# Side-chain changes in a minibinder against a viral head decoration protein

The target is a viral head decoration protein.

Target sequence: MAEWGFILFKQTKRHIMGILDKNINGTDWSSVNVLSGLPIGTPMAIQLKTNAMILLFESATKPTAQSKDGVLVSNIFNEDSTKIITANSQEIWAKCANDYDSAIINIQEIGGI

Starting minibinder sequence: SLNRSGNTPEDALAKAARGLLRQYKRENPGFTRADLEEVARENEAFLLRNYSPFGITRAEIRAELRRNIERVAQ

Structure prediction before any mutation:
Amino acid sequence: MAEWGFILFKQTKRHIMGILDKNINGTDWSSVNVLSGLPIGTPMAIQLKTNAMILLFESATKPTAQSKDGVLVSNIFNEDSTKIITANSQEIWAKCANDYDSAIINIQEIGGI
Amino acid sequence: SLNRSGNTPEDALAKAARGLLRQYKRENPGFTRADLEEVARENEAFLLRNYSPFGITRAEIRAELRRNIERVAQ
Repeated sequence: MAEWGFILFKQTKRHIMGILDKNINGTDWSSVNVLSGLPIGTPMAIQLKTNAMILLFESATKPTAQSKDGVLVSNIFNEDSTKIITANSQEIWAKCANDYDSAIINIQEIGGI
Repeated sequence: SLNRSGNTPEDALAKAARGLLRQYKRENPGFTRADLEEVARENEAFLLRNYSPFGITRAEIRAELRRNIERVAQ
């Protein structure tokens, strides 16, 4: 029986070079798969590292810049800023929810090796 | 799928209001209710800027902040 921290910790170090911290903005959507180099469908953890709100959206096509679709992940004065994605089949898109803000996200593969 | 799993803006606001006041309490032993009210007031504009794009009003932000002042002051 696997503990979350145990499994995630053992499998995250394989061929990852450096920190996967990436800047995203509010002016347009960014592909999390492109930012991280992870193939579409790869399970991942996305940690919001700055005092901001972001939208995460699974879609085959890039959403319009005005779209507010997707899952809201907030790290404004709160302690629950990580989203685990384990069952996806389409590209993952991220945008800072406020059009003139930016945010830093950390992207880690889960269940690798 | 990802598109069906997440917080509503209202839930995110509730967590933010709670986090603000809990953090203040941790950093400022001996706080008073007036202190909590002041920090809430000082952060109202920041919260409005972030949540108004989702249709959350100033009145809703004030109500959530007040609810959490009562919770933290206990």

All structures and outcomes described here are computed predictions, and none has been tested by experiment.

## The helices facing target I76 and F77

The first mutant combines S1N, A16I and L20A, and predicted affinity decreases sharply. In the starting design, binder A16 and L20 of helix 1 rest against target I76 and F77 respectively, while S1 only grazes the target. The mutant cannot be placed reliably. Isoleucine may crowd a space that suits alanine, and shortening L20 may leave the phenyl ring less covered. The starting design remains the current lead.

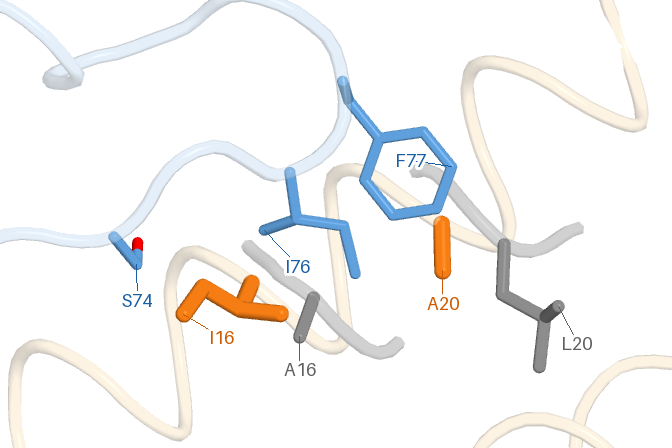
A16I and L20A near target S74, I76 and F77, with old side chains in gray, new ones in orange and target residues in blue. Throughout, dashed lines are the polar contacts of just the one model drawn; the description keeps to bonds found in a majority of the models.

With A16E, R26S and F54D, predicted affinity is essentially unchanged. Binder position 16 moves from target I76 to M53, and position 26 trades a salt bridge with target E79 for contact with F77. Binder D54 keeps none of the phenylalanine's contacts with target M53, L72 and A97. Because the binder adopts a different pose, this says little about what the original arrangement tolerates. The changes are not kept.

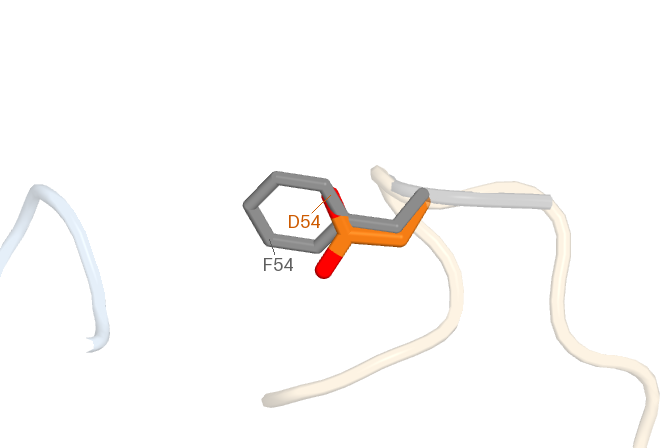
F54D, with the old binder laid onto the new pose and no target residue close enough to be drawn.

## The N-terminal loop and its helical neighbors

N3K with G19M is expected to reduce affinity greatly. In the current lead, binder N3 touches target F57 and hydrogen bonds to the backbone of E58, while G19 lies at the edge of target F77. No dependable pose emerges. Lysine may be unable to reproduce the short amide's hydrogen bond, and methionine adds bulk where there was no side chain.

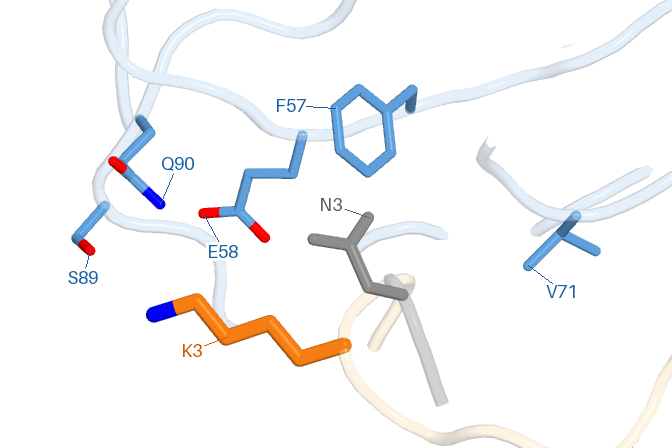
N3K near target F57, E58 and V71.

The pair S1Q and A12G is computed to be unfavorable. Both original residues are peripheral, with binder S1 brushing target E58 and A87, and A12 brushing L72 and S74. The mutant's position is uncertain, so contacts offer little explanation, although glycine generally destabilizes a helix.

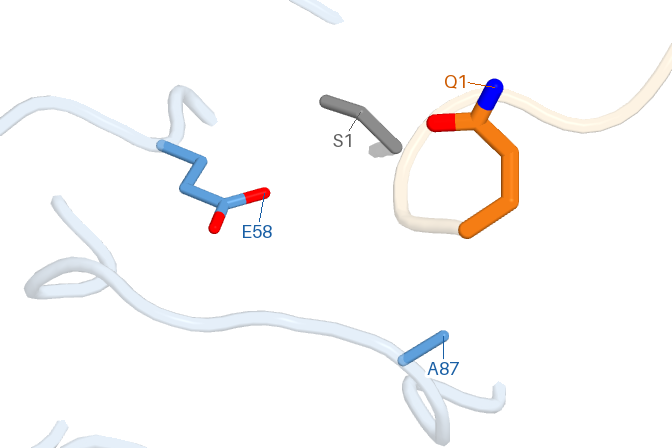
S1Q near target E58 and A87, with the mutant laid onto the earlier pose.

For N3D with R49L, predicted affinity decreases steeply. Aspartate cannot donate a side-chain hydrogen bond, as binder N3 may do to the backbone of target E58. On helix 2, leucine removes a positive charge lying loosely beside target N98 and D101. Either could matter, but the model finds no convincing complex.

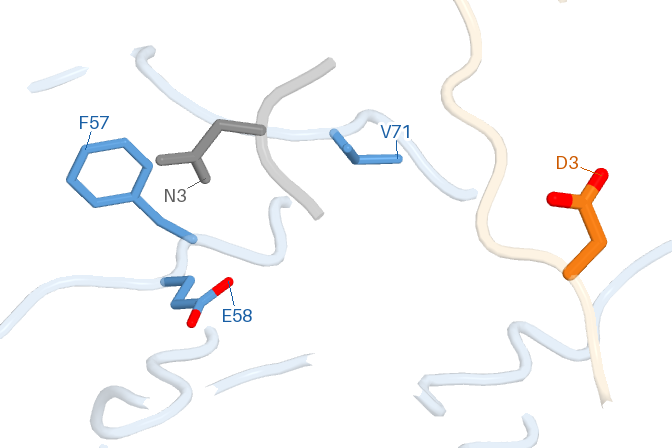
N3D near target F57, E58 and V71, with the mutant laid onto the earlier pose.

Combining S1E and F54H is computed to be highly unfavorable, and the binding geometry is left unresolved. Glutamate would put a negative charge near target E58, and histidine would offer a more polar ring to target M53, L72 and A97. Aspartate at binder position 54 came without a penalty earlier, but in another pose, so polarity alone is an incomplete explanation.

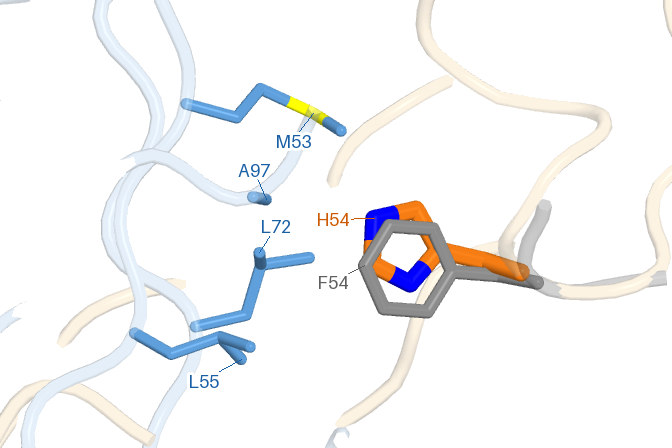
F54H near target M53, L55, L72 and A97, with the mutant laid onto the earlier pose.

## Contacts with the target's strands and loops

The mutant carrying L2V, F46G and R49L is expected to reduce affinity severely. Binder L2 nestles among target L56, F57, E58, V71, K83, I85 and I92, while F46 covers I76 and F77. Valine has less reach, and glycine removes the ring entirely. Lost nonpolar burial is a plausible cause, though no trustworthy pose results and R49L also appeared in an earlier weakened mutant.

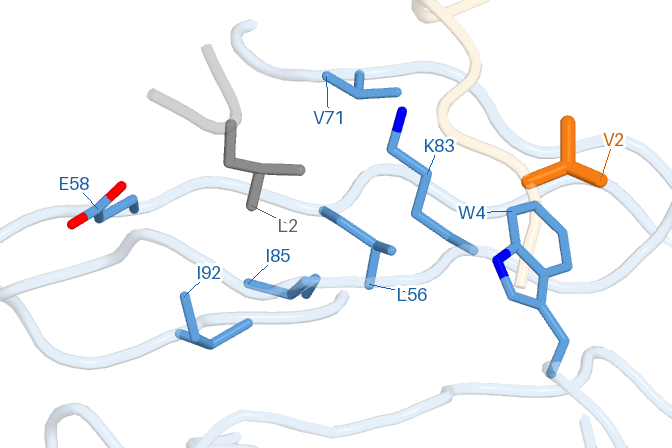
L2V near target L56, V71, I85 and I92, with the mutant laid onto the earlier pose.

Predicted affinity decreases with G19F and N50T. Phenylalanine introduces a large ring beside target F77, and β-branched threonine replaces the helix 2 asparagine that leans on target I76. Crowding or a less stable helix could be responsible, but the mutant cannot be positioned with confidence.

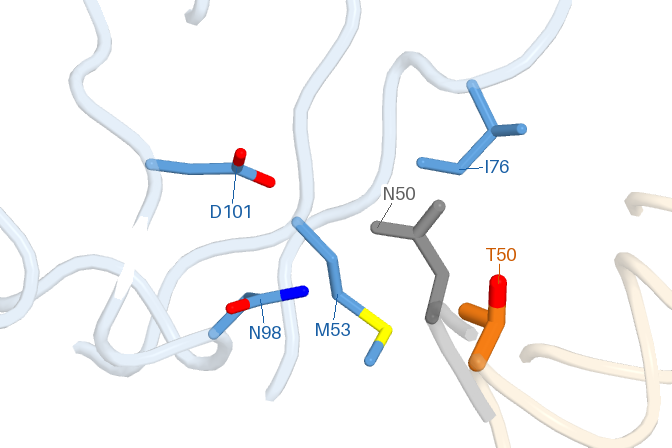
N50T near target M53, I76, N98 and D101.

Together, L2M, A12V and K15Q are expected to enhance affinity greatly. Binder M2 retains contact with target L56, F57, E58, V71 and I85, but not K83 or I92. V12 now sits firmly against target L72 and makes a backbone hydrogen bond to N78. Q15 also hydrogen bonds to N78, which lysine merely approached.

The N-terminal loop adjusts as well. Binder N3 leaves target F57 and E58 for a backbone hydrogen bond to K83, while S5 loses a bond to that lysine. Binder R4 meets target V71, and N7 pairs its backbone with that of L72. Flexible methionine may allow this shift while valine and glutamine secure helix 1, though their contributions cannot be separated. This mutant becomes the current lead.

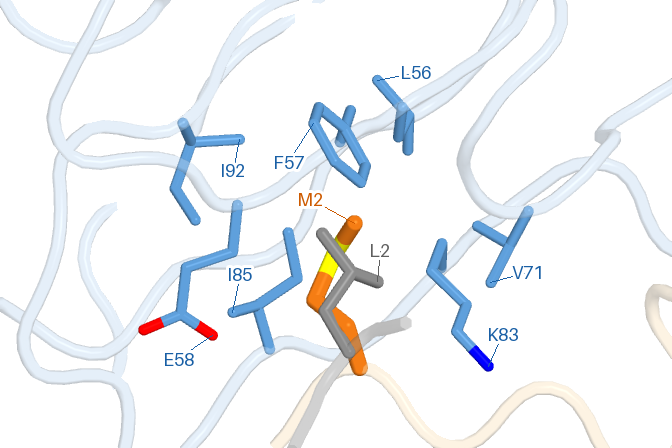
L2M among target L56, F57, E58, V71 and I85.

R4A, L20M and L47M are computed to be strongly unfavorable in combination, and yield no credible pose. Alanine lacks the reach of binder R4, which contacts target V71 and hydrogen bonds to the backbone of G70. Both leucines rest on target F77, where methionine preserves nonpolar character but may fit the ring less well.

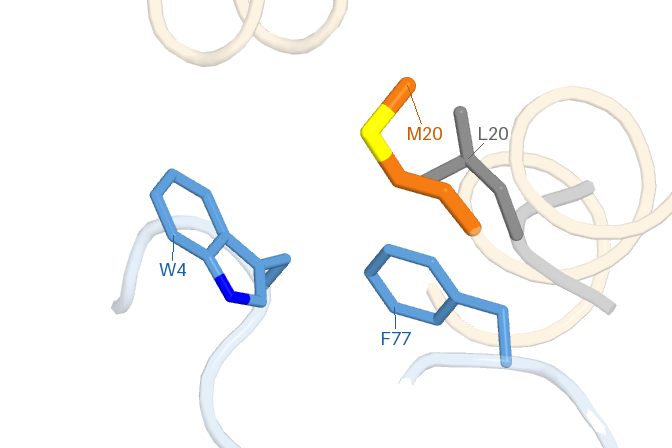
L20M near target W4 and F77.

With N3W and G19I, predicted affinity decreases markedly. Binder position 3 now bonds to target K83 through its backbone, and a bulky indole might disturb that placement. Isoleucine enlarges binder position 19, beside target F77 and E79. The pose is uncertain, as with the other large residues at 19, which hints at limited room, although none was tried alone.

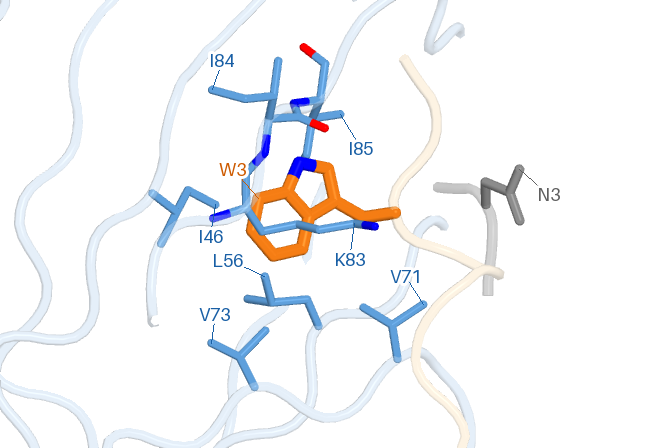
N3W near target L56, V71, K83 and I85, with the mutant laid onto the earlier pose.

## The loop after helix 2 and the face of helix 1

P53I with N68Q is computed to be favorable. Binder P53 only skims target K68, whereas isoleucine lies against K68, A97 and N98. Nearby, binder N50 gains a hydrogen bond to target N98, and F54 gives up A97. Binder position 68, on helix 3, has no persistent target contact in either form. The added nonpolar surface at 53 is therefore the likelier cause, though it is not isolated. Both changes enter the current lead.

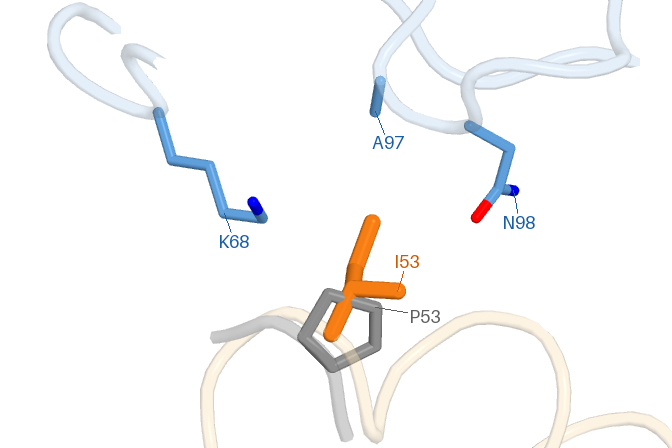
P53I beside target K68, A97 and N98.

The reversions M2L, V12A and Q15K are expected to reduce affinity substantially. Binder L2 regains target K83 and I92, and A12 still touches L72, but the hydrogen bonds from positions 12 and 15 to target N78 disappear. Binder N3 returns to target F57 and E58, abandoning K83. Binder S1 loses its backbone pairing with target A87, and R4 leaves V71. A more extensively surrounded residue at position 2 apparently does not make up for these losses.

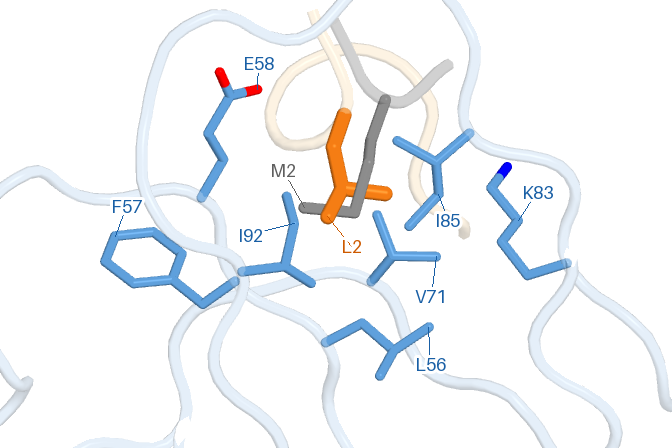
M2L among target L56, F57, V71, K83, I85 and I92.

Predicted affinity decreases heavily for P9R, V12A and R22Q, and the complex is poorly defined. Arginine puts a long, charged side chain at the fringe of target L72, alanine offers that leucine less surface than valine does, and glutamine cannot form the salt bridge that binder R22 makes with target E79. Both mutants containing V12A fare poorly, which suggests a role for valine without proving it.

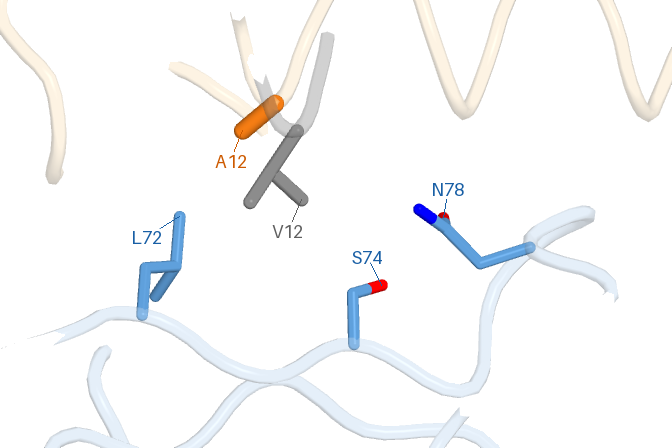
V12A near target L72, S74 and N78, with the mutant laid onto the earlier pose.

Pairing R4K with Y51M is computed to be very unfavorable. Binder K4 still touches target V71, and M51 still touches target M53. Binder V12 even gains contact with target S74, and A16 and N50 with I76. However, binder N7 loses its contact with target V71, its backbone pairing with L72 and its hydrogen bond to K83. The changes seem to act indirectly, by loosening the loop from the target's strands.

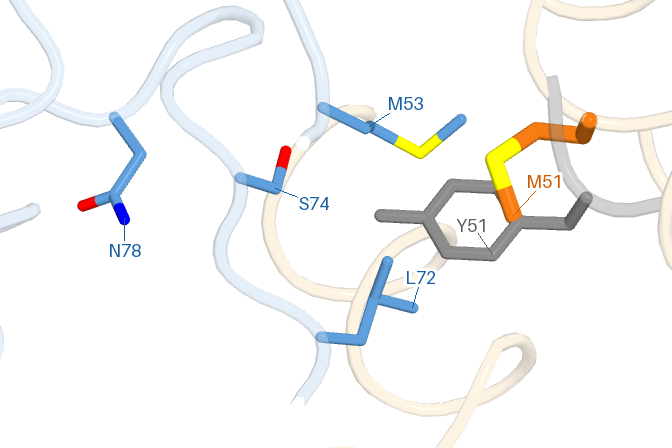
Y51M near target M53, L72, S74 and N78.

## The loop leading into helix 1

N7W, V12M and I53V together are expected to reduce affinity considerably. Tryptophan may be too large where binder N7 fits against target V71, L72 and K83. Methionine lengthens the side chain facing target L72, and valine shortens the one facing K68, A97 and N98. With no reliable pose, the cause stays open.

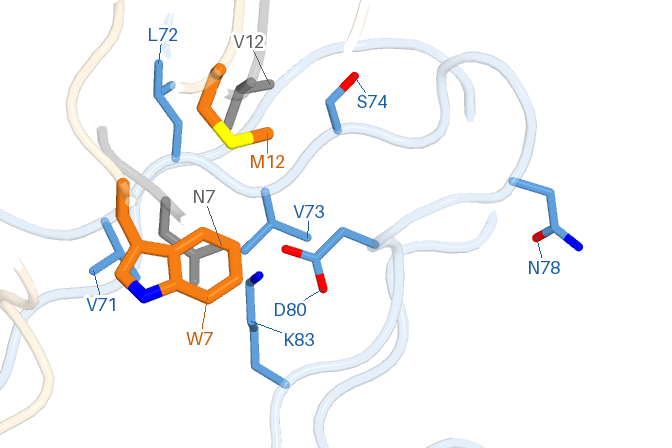
N7W and V12M near target V71, L72, S74, N78 and K83.

With N7G and F46I, predicted affinity decreases sharply. Binder G7 keeps the backbone pairing with target L72 but lacks asparagine's other contacts with V71, L72 and K83. Binder I46 reaches target F77 but no longer I76, perhaps because it is smaller than the ring it replaces. Hydrogen bonds also vanish between binder N3 and target K83, Q15 and target N78, and N50 and target N98.

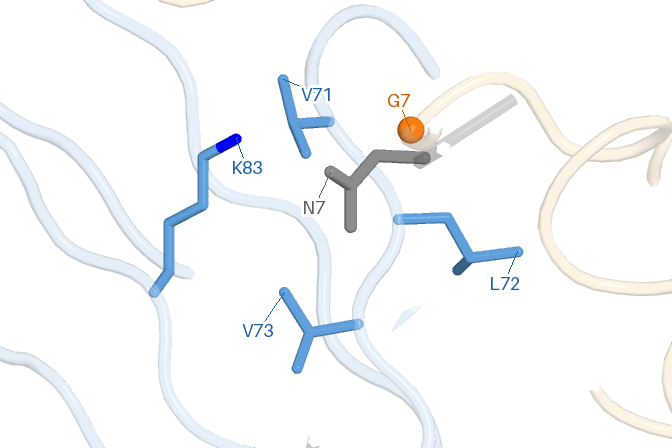
N7G beside target V71, L72, V73 and K83.

The combination of N3D and N7G is expected to enhance affinity. Binder D3 preserves the backbone hydrogen bond to target K83, and G7 again pairs with L72. Binder M2 exchanges its packing against target E58 for a backbone hydrogen bond. Aspartate's charge may complement the lysine, although no salt bridge appears.

The N7 side chain thus seems dispensable here, pointing to F46I as the previous mutant's liability, unless D3 compensates for glycine. N3D was earlier part of an unfavorable mutant, but with R49L and a differently arranged loop. Both changes join the current lead.

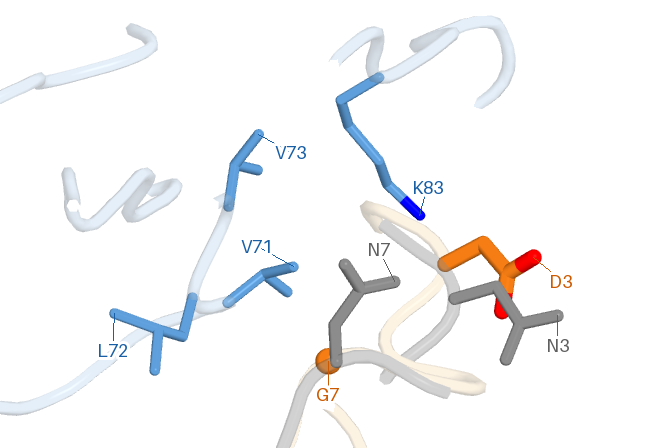
N7G and N3D near target V71, L72, V73 and K83.

S5M with R26H is computed to be strongly unfavorable. Binder position 5 stays at the margin of target K83 with either side chain. Histidine, shorter than arginine and mostly neutral, loses the salt bridge to target E79, and binder M2 loses its backbone bond to target E58. The missing ion pair may contribute, since the earlier mutant that lost it without penalty bound in a different pose. Neither change is kept.

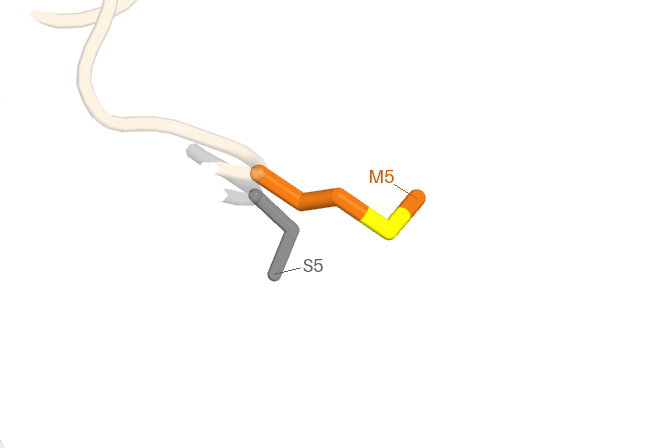
S5M, with no target residue close enough to be drawn.

## What the target asks of a binder

The best design carries L2M, N3D, N7G, A12V, K15Q, P53I and N68Q, and its predicted affinity is far above that of the starting design.

Final sequence: SMDRSGGTPEDVLAQAARGLLRQYKRENPGFTRADLEEVARENEAFLLRNYSIFGITRAEIRAELRRQIERVAQ

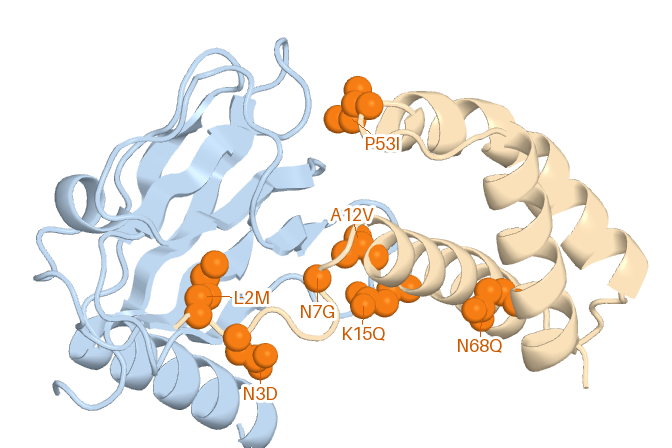
The final complex, with the target in pale blue, the binder in pale orange and side chains that differ from the start as orange spheres.

The predictions favor an N-terminal loop held by backbone hydrogen bonds, from binder S1, M2, D3 and G7 to target A87, E58, K83 and L72 respectively. Within it, methionine at 2 suits the nonpolar patch of target L56, F57, V71 and I85, arginine at 4 lies against V71, and compact residues suit positions 3 and 7.

On helix 1, they favor a small branched side chain at 12 against target L72, a neutral amide at 15 for N78, and long positive side chains at 22 and 26 for E79. Binder L20, F46 and L47 supply nonpolar cover for target F77, with the ring at 46 also reaching I76. Farther along, binder N50 and Y51 meet target M53, while hydrophobic I53 and F54 meet A97 and L72.

The predictions disfavor bulky residues at binder positions 3, 7 and 19, smaller ones at 12, 20 and 46, and changes that pull the N-terminal loop off the target's strands. Because every mutant combines changes, these preferences are inferences, firmest for M2, V12 and Q15 as a group, whose introduction and reversal have large, opposite predicted effects.